Reading a nanobody interface with RecX

The starting design is a nanobody that sits against a mostly helical patch of the regulatory protein RecX from Desulfuromonadia.

Target: MAREVDSSMHSRPERRRDPLSTALDILSRRDHSEAELARKLRSRGVDAGEIDRIVARLREFGYLDDRRVACRLAESALAQGKMVGARLRVELRRRGIPPELAEEALAQAAAGCDERALVGDLLARKFPGFDPAVADPREKRRVVGWFQRRGFGLSAILEALRCPVDE

Starting design: QVQLVESGGGLVQAGGSLRLSCAASGSTISNDLVGWYRQAPGKQRELVAAIIGNGRPNYADSVKGRFTLSRDNAKNTVYLQMNSLKPEDTAVYYCNVFGDRDYWGQGTQVTVSS

Computed backbone of the complex, before any changes:
Amino acid sequence: MAREVDSSMHSRPERRRDPLSTALDILSRRDHSEAELARKLRSRGVDAGEIDRIVARLREFGYLDDRRVACRLAESALAQGKMVGARLRVELRRRGIPPELAEEALAQAAAGCDERALVGDLLARKFPGFDPAVADPREKRRVVGWFQRRGFGLSAILEALRCPVDE
Amino acid sequence: QVQLVESGGGLVQAGGSLRLSCAASGSTISNDLVGWYRQAPGKQRELVAAIIGNGRPNYADSVKGRFTLSRDNAKNTVYLQMNSLKPEDTAVYYCNVFGDRDYWGQGTQVTVSS
């Protein structure tokens, strides 16, 4: 029984953690896209070949799933009224979601969302005291603009305000 | 270096149960990624169940609700409880430990007769 054969007998102390343990710790805090995890491992000095090996196995085991991350992000953002449309698309890209999956997630989340009801809820919270029936045109335009900058569709905004469409 | 020995396979009738064991030696596997794979003749090997450290197990859709993965750290062993077995579960089952490199057992045959 030679010391050289016992590969587990001696671990040299190092400041950095084992790359797999680092990846598992990152994932224990929240879901990540593959690109996010790869970026974090790279910033910790893990070489590209080892990153690829870890990411591939975590994907296979179901602990990385870009579609799952995209769907959860889109659903959460829509439910909270924080961002929709173009802004949500930018956020999905920032989180490393491929464009095809981002569009899929947006479409799926939008199909399950009543955009007019969401506008109504946000109106009550963000513009207390606003009454579309008596607000002057300048105030209405300000409110509409606020929603448009967050990606809400003009049709849904106007319907929620019950604004008369100029004939 | 890690050596893995699978056991618990055999012949069972459809609807029956088996418990597979994967016993590890040479190093503890309590913080590793451990997976069960299976390969039927002429088919690609597929992941069946996996567990990460003390985290939740993941299962292939084809076995969810029927298979349960568990671990006994004192024995350095991972188990796969297979219930409601179907003929399509017939395969050689392999244990895999993903750590500094891939470790594989030799496999155990599971045969489910109709």

Numbering runs sequentially along each chain, without an antibody scheme. The binder's L33, Y37, L47 and A50 surround target F61, its CDR2 loop meets target Y63, and its CDR3 lies against target L20, R53, I54 and R57. Every structure and outcome here is computed, and none is measured. Each step mutates the parent sequence, the best binder so far.

We begin with P to A at position 57, where the CDR2 proline grazes target Y63. Is it true that this variant is predicted to bind more poorly? No, it scores better and becomes the parent sequence. Alanine still only grazes Y63, but binder R56 now packs against it and binder N58 hydrogen-bonds to the target G62 backbone. Binder L33 and I52 lose some contacts. Removing proline's constraint may let the loop resettle.

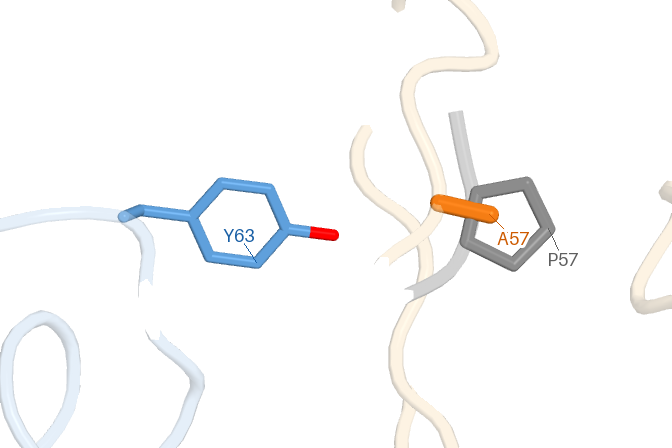
P to A at position 57 near target Y63, with the old side chain gray, the new one orange and target residues blue. These views use one predicted model apiece and draw its polar contacts as dashes; the description keeps to bonds found in a majority of the models.

Next come A to T at position 57 and D to W at position 100 in CDR3, where the old residues brush target Y63 and R53 respectively. Does this undermine the parent sequence's predicted binding? Yes, and the pair is dropped. Threonine barely reaches Y63, while tryptophan packs against target P13. The contacts leave the decline unexplained.

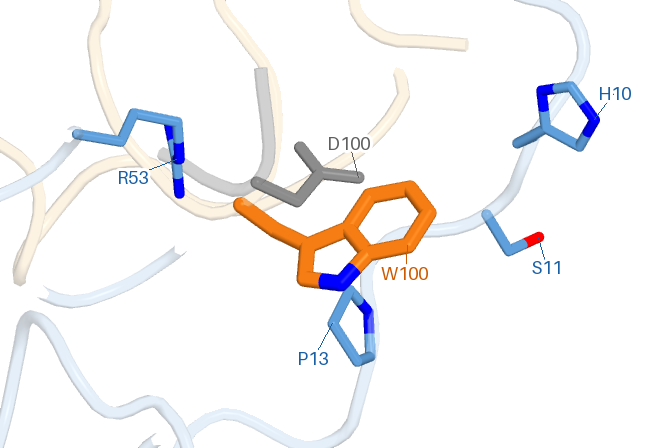
D to W at position 100 near target H10, S11, P13 and R53, with the old binder laid onto the new pose.

Take G to D at position 35 and I to L at position 52. The glycine just touches target F61, and the isoleucine packs against target L24 and Y63. Is predicted binding increased, decreased or unchanged? Sharply decreased, with no reliable pose. Aspartate may crowd F61 and bury a charge, though the leucine could also contribute.

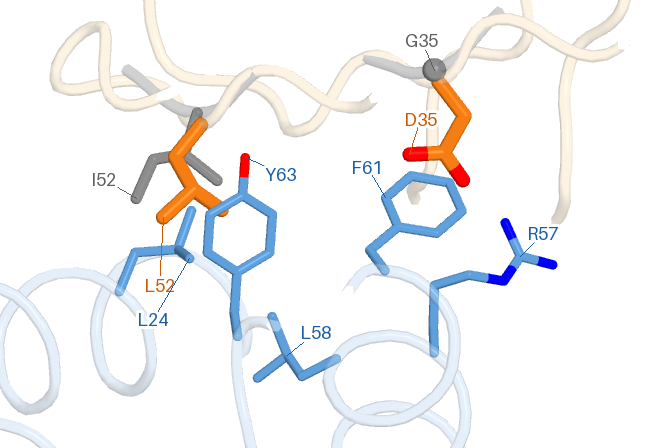
G to D at position 35 and I to L at position 52, laid onto the earlier pose near target L24, R57, L58, F61 and Y63.

Now consider N to H at position 31, N to D at position 96 and D to E at position 102. Binder N31 skims target S21 and L24, while N96 hydrogen-bonds to target R57 and D102 forms a salt bridge with it. Is an improvement predicted? No, a step backward. Histidine stays peripheral and both acids pair with R57, but binder D100 now lies near target D18. That repulsion may offset the extra salt bridge.

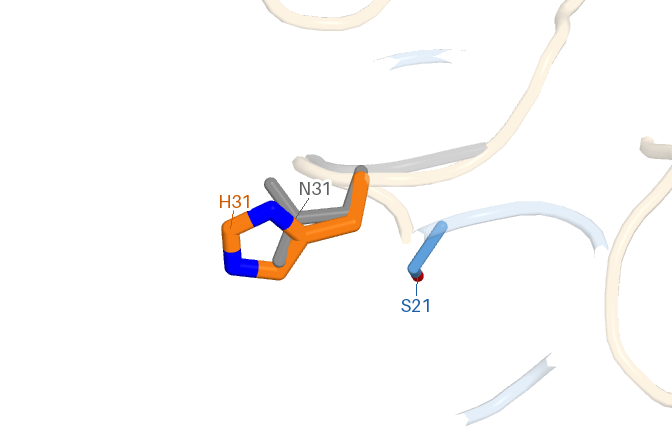
N to H at position 31 beside target S21.

Try I to V at position 52 and G to L at position 99. The isoleucine rests on target L24 and Y63, and the glycine backbone bonds to target R53. How does predicted affinity compare with the parent sequence? It falls short. Those contacts survive, and leucine adds packing against target R15, so the contacts offer no clear reason.

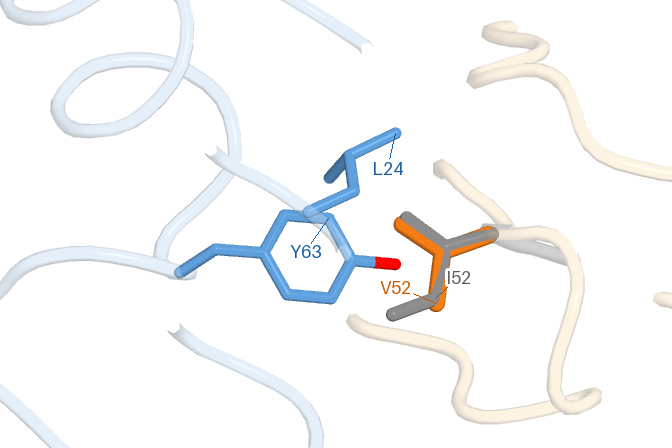
I to V at position 52 near target L24 and Y63, with the old binder laid onto the new pose.

Here we have G to S at position 35, next to target F61, and F to L at position 98, whose ring packs against target L20, R53, I54 and R57. How does modelled binding change? It erodes badly, leaving no dependable pose. Leucine may fill the ring's space poorly, but both substitutions at position 35 accompany a collapse, so crowding there is also plausible.

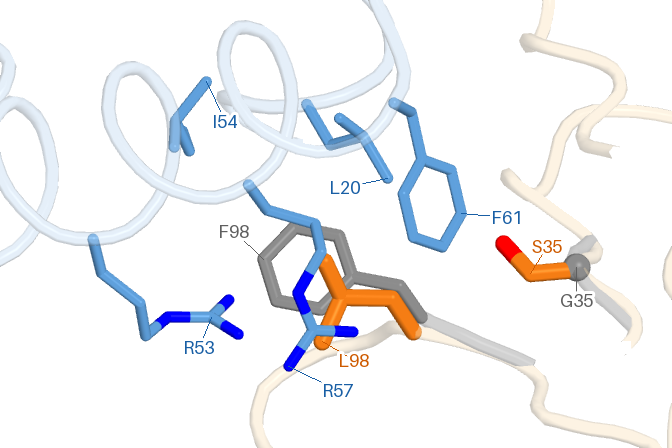
G to S at position 35 and F to L at position 98, laid onto the earlier pose near target L20, R53, I54, R57 and F61.

Consider D to P at position 100, where aspartate lightly touches target R53. Is this variant predicted to bind more poorly? No, binding is comparable, and the parent sequence stays. The proline's backbone hydrogen-bonds to R53, which its carbonyl can do without help from an acidic side chain.

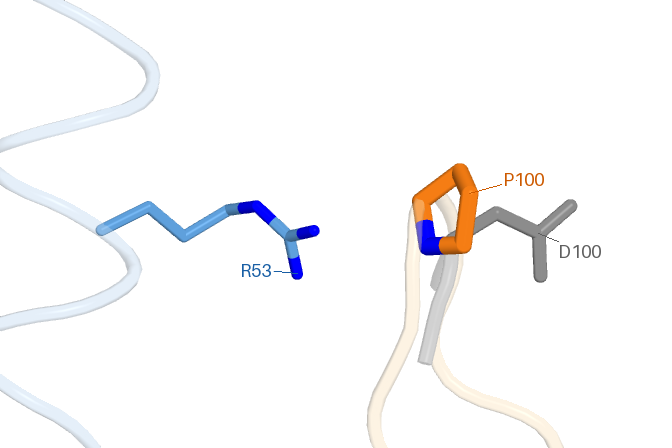
D to P at position 100 beside target R53.

Now take N to Y at position 31, A to Y at position 50 and N to Q at position 96. Binder N31 brushes target S21 and L24, A50 packs on target F61 and bonds through its backbone to Y63, and N96 bonds to target R57. Do these mutations undermine predicted binding? Yes, severely, and no convincing pose emerges. Tyrosine may not fit where alanine meets F61, though none of the three is tested alone.

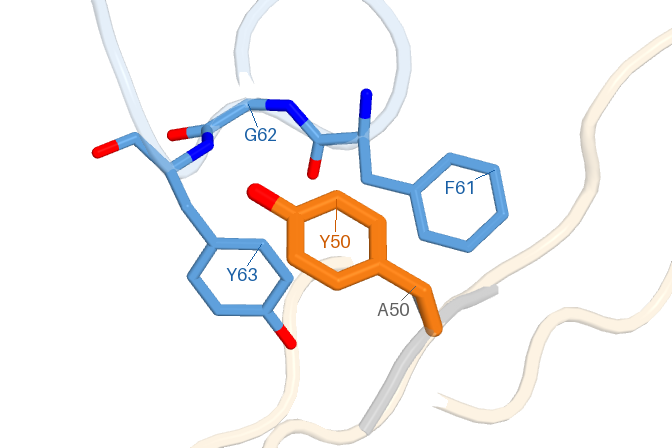
A to Y at position 50, laid onto the earlier pose near target F61, G62 and Y63.

In CDR2, we have I to D at position 52 and G to S at position 53. The isoleucine packs against target L24 and Y63, and the glycine has no lasting contact. Is predicted binding increased, decreased or unchanged? Increased, and this becomes the parent sequence. Aspartate packs on Y63 and adds a backbone hydrogen bond to it, serine grazes L24, and binder L33 gains packing on target L20 and L24. The pair may reseat the loop, letting L33 take over hydrophobic contact.

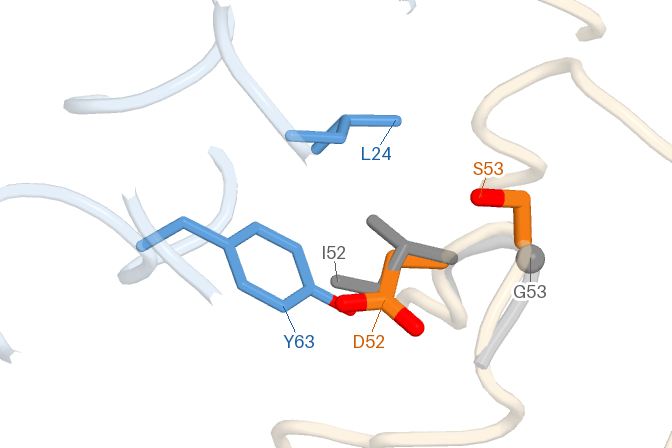
I to D at position 52 and G to S at position 53 near target L24 and Y63, with the old binder laid onto the new pose.

Next are L to H at position 33 and R to S at position 101. The CDR1 leucine lies against target L20, L24, F61 and Y63, while the arginine barely meets target R53. Is an improvement predicted? No, a large step backward, without a trustworthy pose. A polar histidine probably suits that greasy patch poorly.

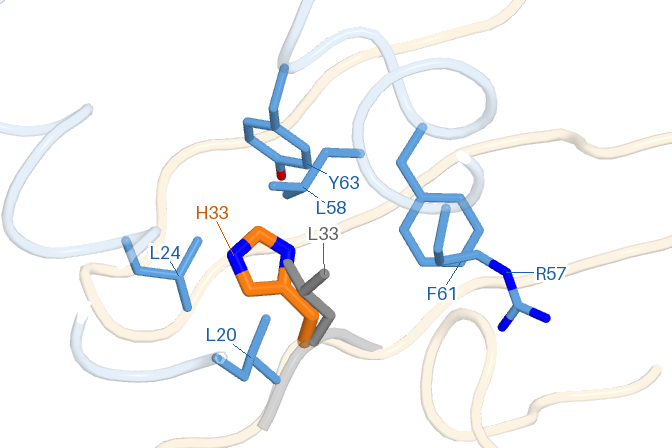
L to H at position 33, laid onto the earlier pose near target L20, L24, R57, L58, F61 and Y63.

Pair R to S at position 101 instead with T to S at position 28, where threonine skims target R12. How does predicted affinity compare? It closely matches the parent sequence, which is retained. Neither serine holds a contact, and binder L33 picks up target L58. Since serine at 101 is tolerated here, histidine at 33 is the likelier cause of the preceding collapse.

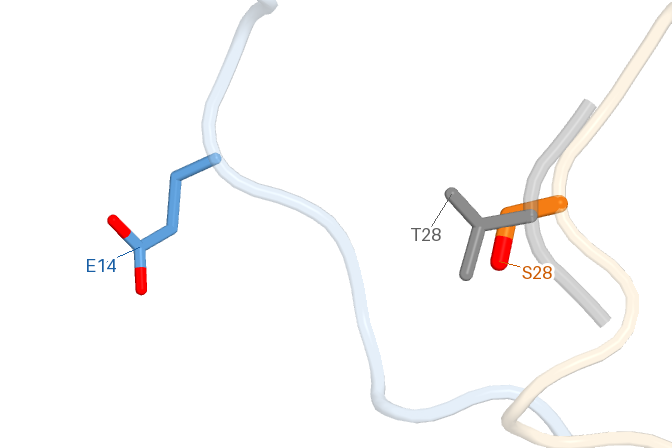
T to S at position 28 near target E14.

We return to D to P at position 100, with aspartate now brushing target R12 and R53. How does modelled binding change in this background? It stays about the same, so the mutation is not kept. The proline backbone again bonds to R53, and binder L33 reaches target L58. The aspartate side chain seems dispensable.

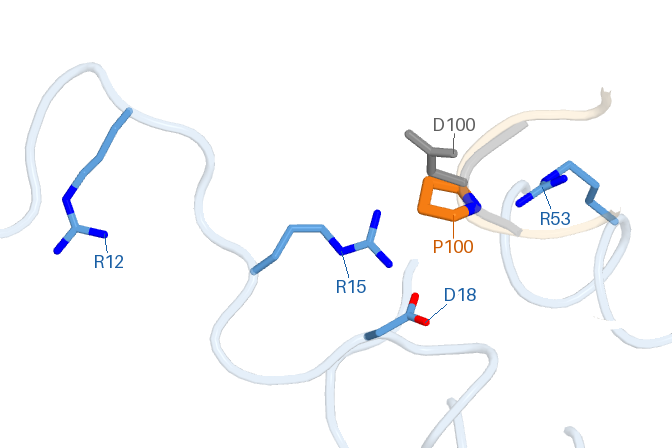
D to P at position 100 near target R12, R15, D18 and R53.

Take S to T at position 27, a CDR1 serine with no stable target contact. Is this variant predicted to bind more poorly? No, it is comparable, and the parent sequence stands. Binder L33 again gains target L58, but threonine makes no lasting contact, so its extra methyl group probably matters little.

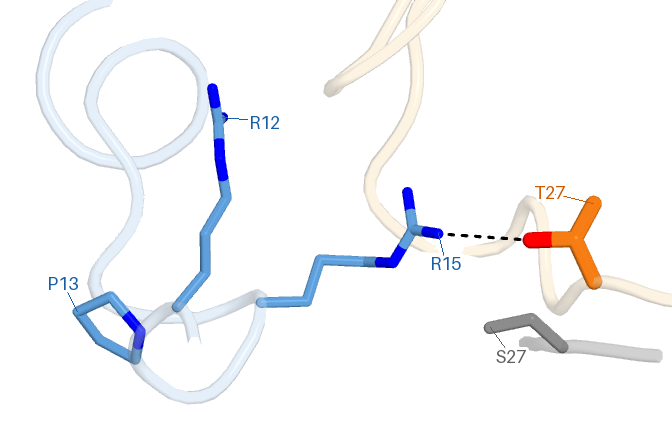
S to T at position 27 near target R12, P13 and R15.

Now come D to S at position 32, L to I at position 33 and G to S at position 99. Binder D32 forms a salt bridge with target R12, L33 covers target L20, L24, F61 and Y63, and the G99 backbone bonds to target R53. Does this undermine predicted binding? No, it builds on it and becomes the parent sequence. Both serines graze L20, and isoleucine keeps L24, F61 and Y63. Binder Y37 gains a hydrogen bond to target R57, and binder F98 packs on F61. A snugger center may outweigh the lost outer bonds, though the credit cannot be divided.

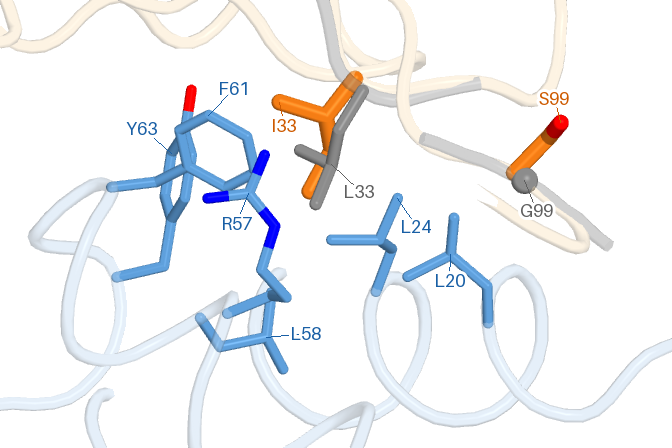
L to I at position 33 and G to S at position 99 near target L20, L24, R57, L58, F61 and Y63.

Consider N to K at position 31, S to G at position 99 and D to P at position 100. Binder N31 brushes target L20 and S21, S99 brushes L20, and D100 holds no contact. Is predicted binding increased, decreased or unchanged? Essentially unchanged, so none is kept. Lysine stays peripheral, while the glycine and proline backbones bond to target R53. Those bonds apparently add little, and serine at 99 seems optional.

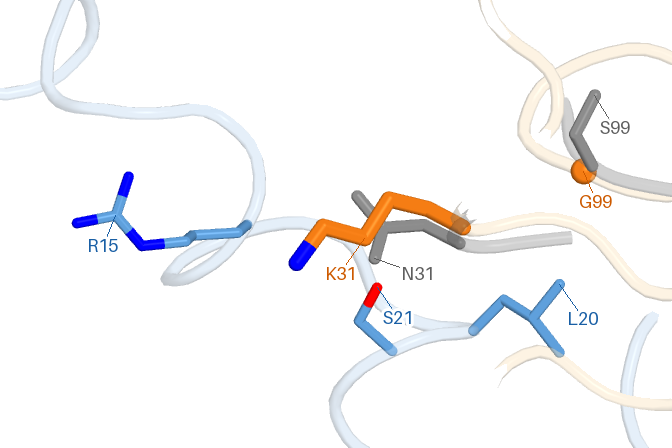
N to K at position 31 and S to G at position 99 near target R15, L20 and S21.

Try S to Y at position 32 and D to T at position 52. The serine grazes target L20, while the aspartate packs on target L24 and Y63 and bonds to Y63 through its backbone. Is an improvement predicted? No, a step backward. Tyrosine finds no steady partner, and threonine keeps the packing but loses the bond. Binder I33 also leaves Y63. These losses may outweigh binder A50's new packing on Y63 and binder R56's new salt bridge with target D31.

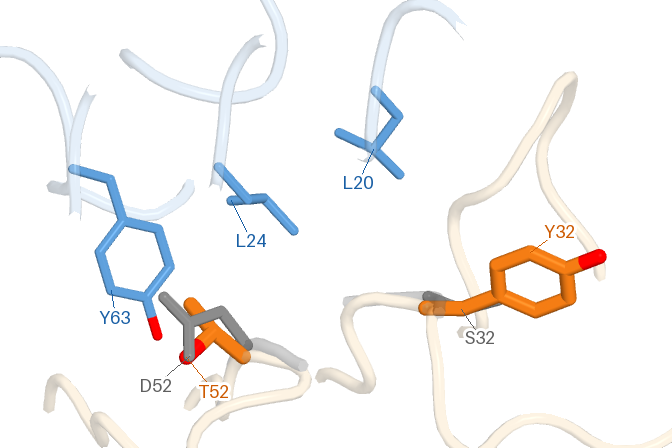
S to Y at position 32 and D to T at position 52 near target L20, L24 and Y63.

The best design overall carries S32, I33, D52, S53, A57 and S99. It is predicted to bind far better than the start, with a confidently modelled interface.

Final design: QVQLVESGGGLVQAGGSLRLSCAASGSTISNSIVGWYRQAPGKQRELVAAIDSNGRANYADSVKGRFTLSRDNAKNTVYLQMNSLKPEDTAVYYCNVFSDRDYWGQGTQVTVSS

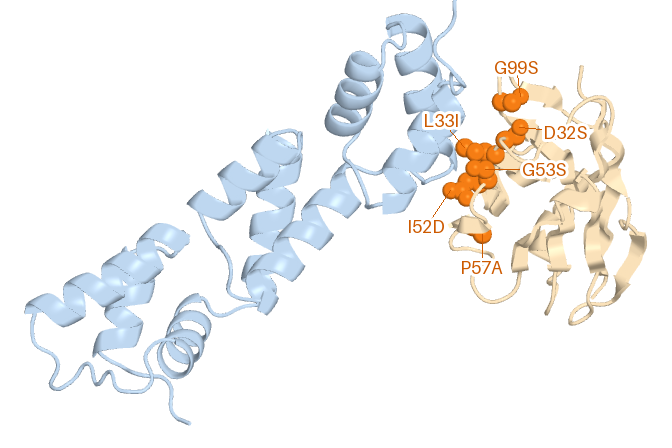
The whole final complex, with the target pale blue, the binder pale orange and side chains that differ from the start as orange spheres.

So what does this target want? The predictions favor hydrophobic cover for its L20, L24, F61 and Y63, supplied by an aliphatic side chain at binder position 33, a ring at 98, L47 and a small A50. They favor a CDR2 with D52, S53 and A57 together, in which the backbones of A50, D52 and R56 bond to target Y63 and N58 bonds to the target F61 backbone. Target R57 takes polar partners in binder Y37, N96 and D102, with Y37 also bonding to target E60.

Binder positions 27, 28, 100 and 101 tolerate some change, but extra peripheral contacts bring no reliable predicted gain. The predictions argue against a polar residue at 33 and, less firmly because those mutations come in combinations, against enlarging G35 or A50, shrinking F98, or adding acid around target R57.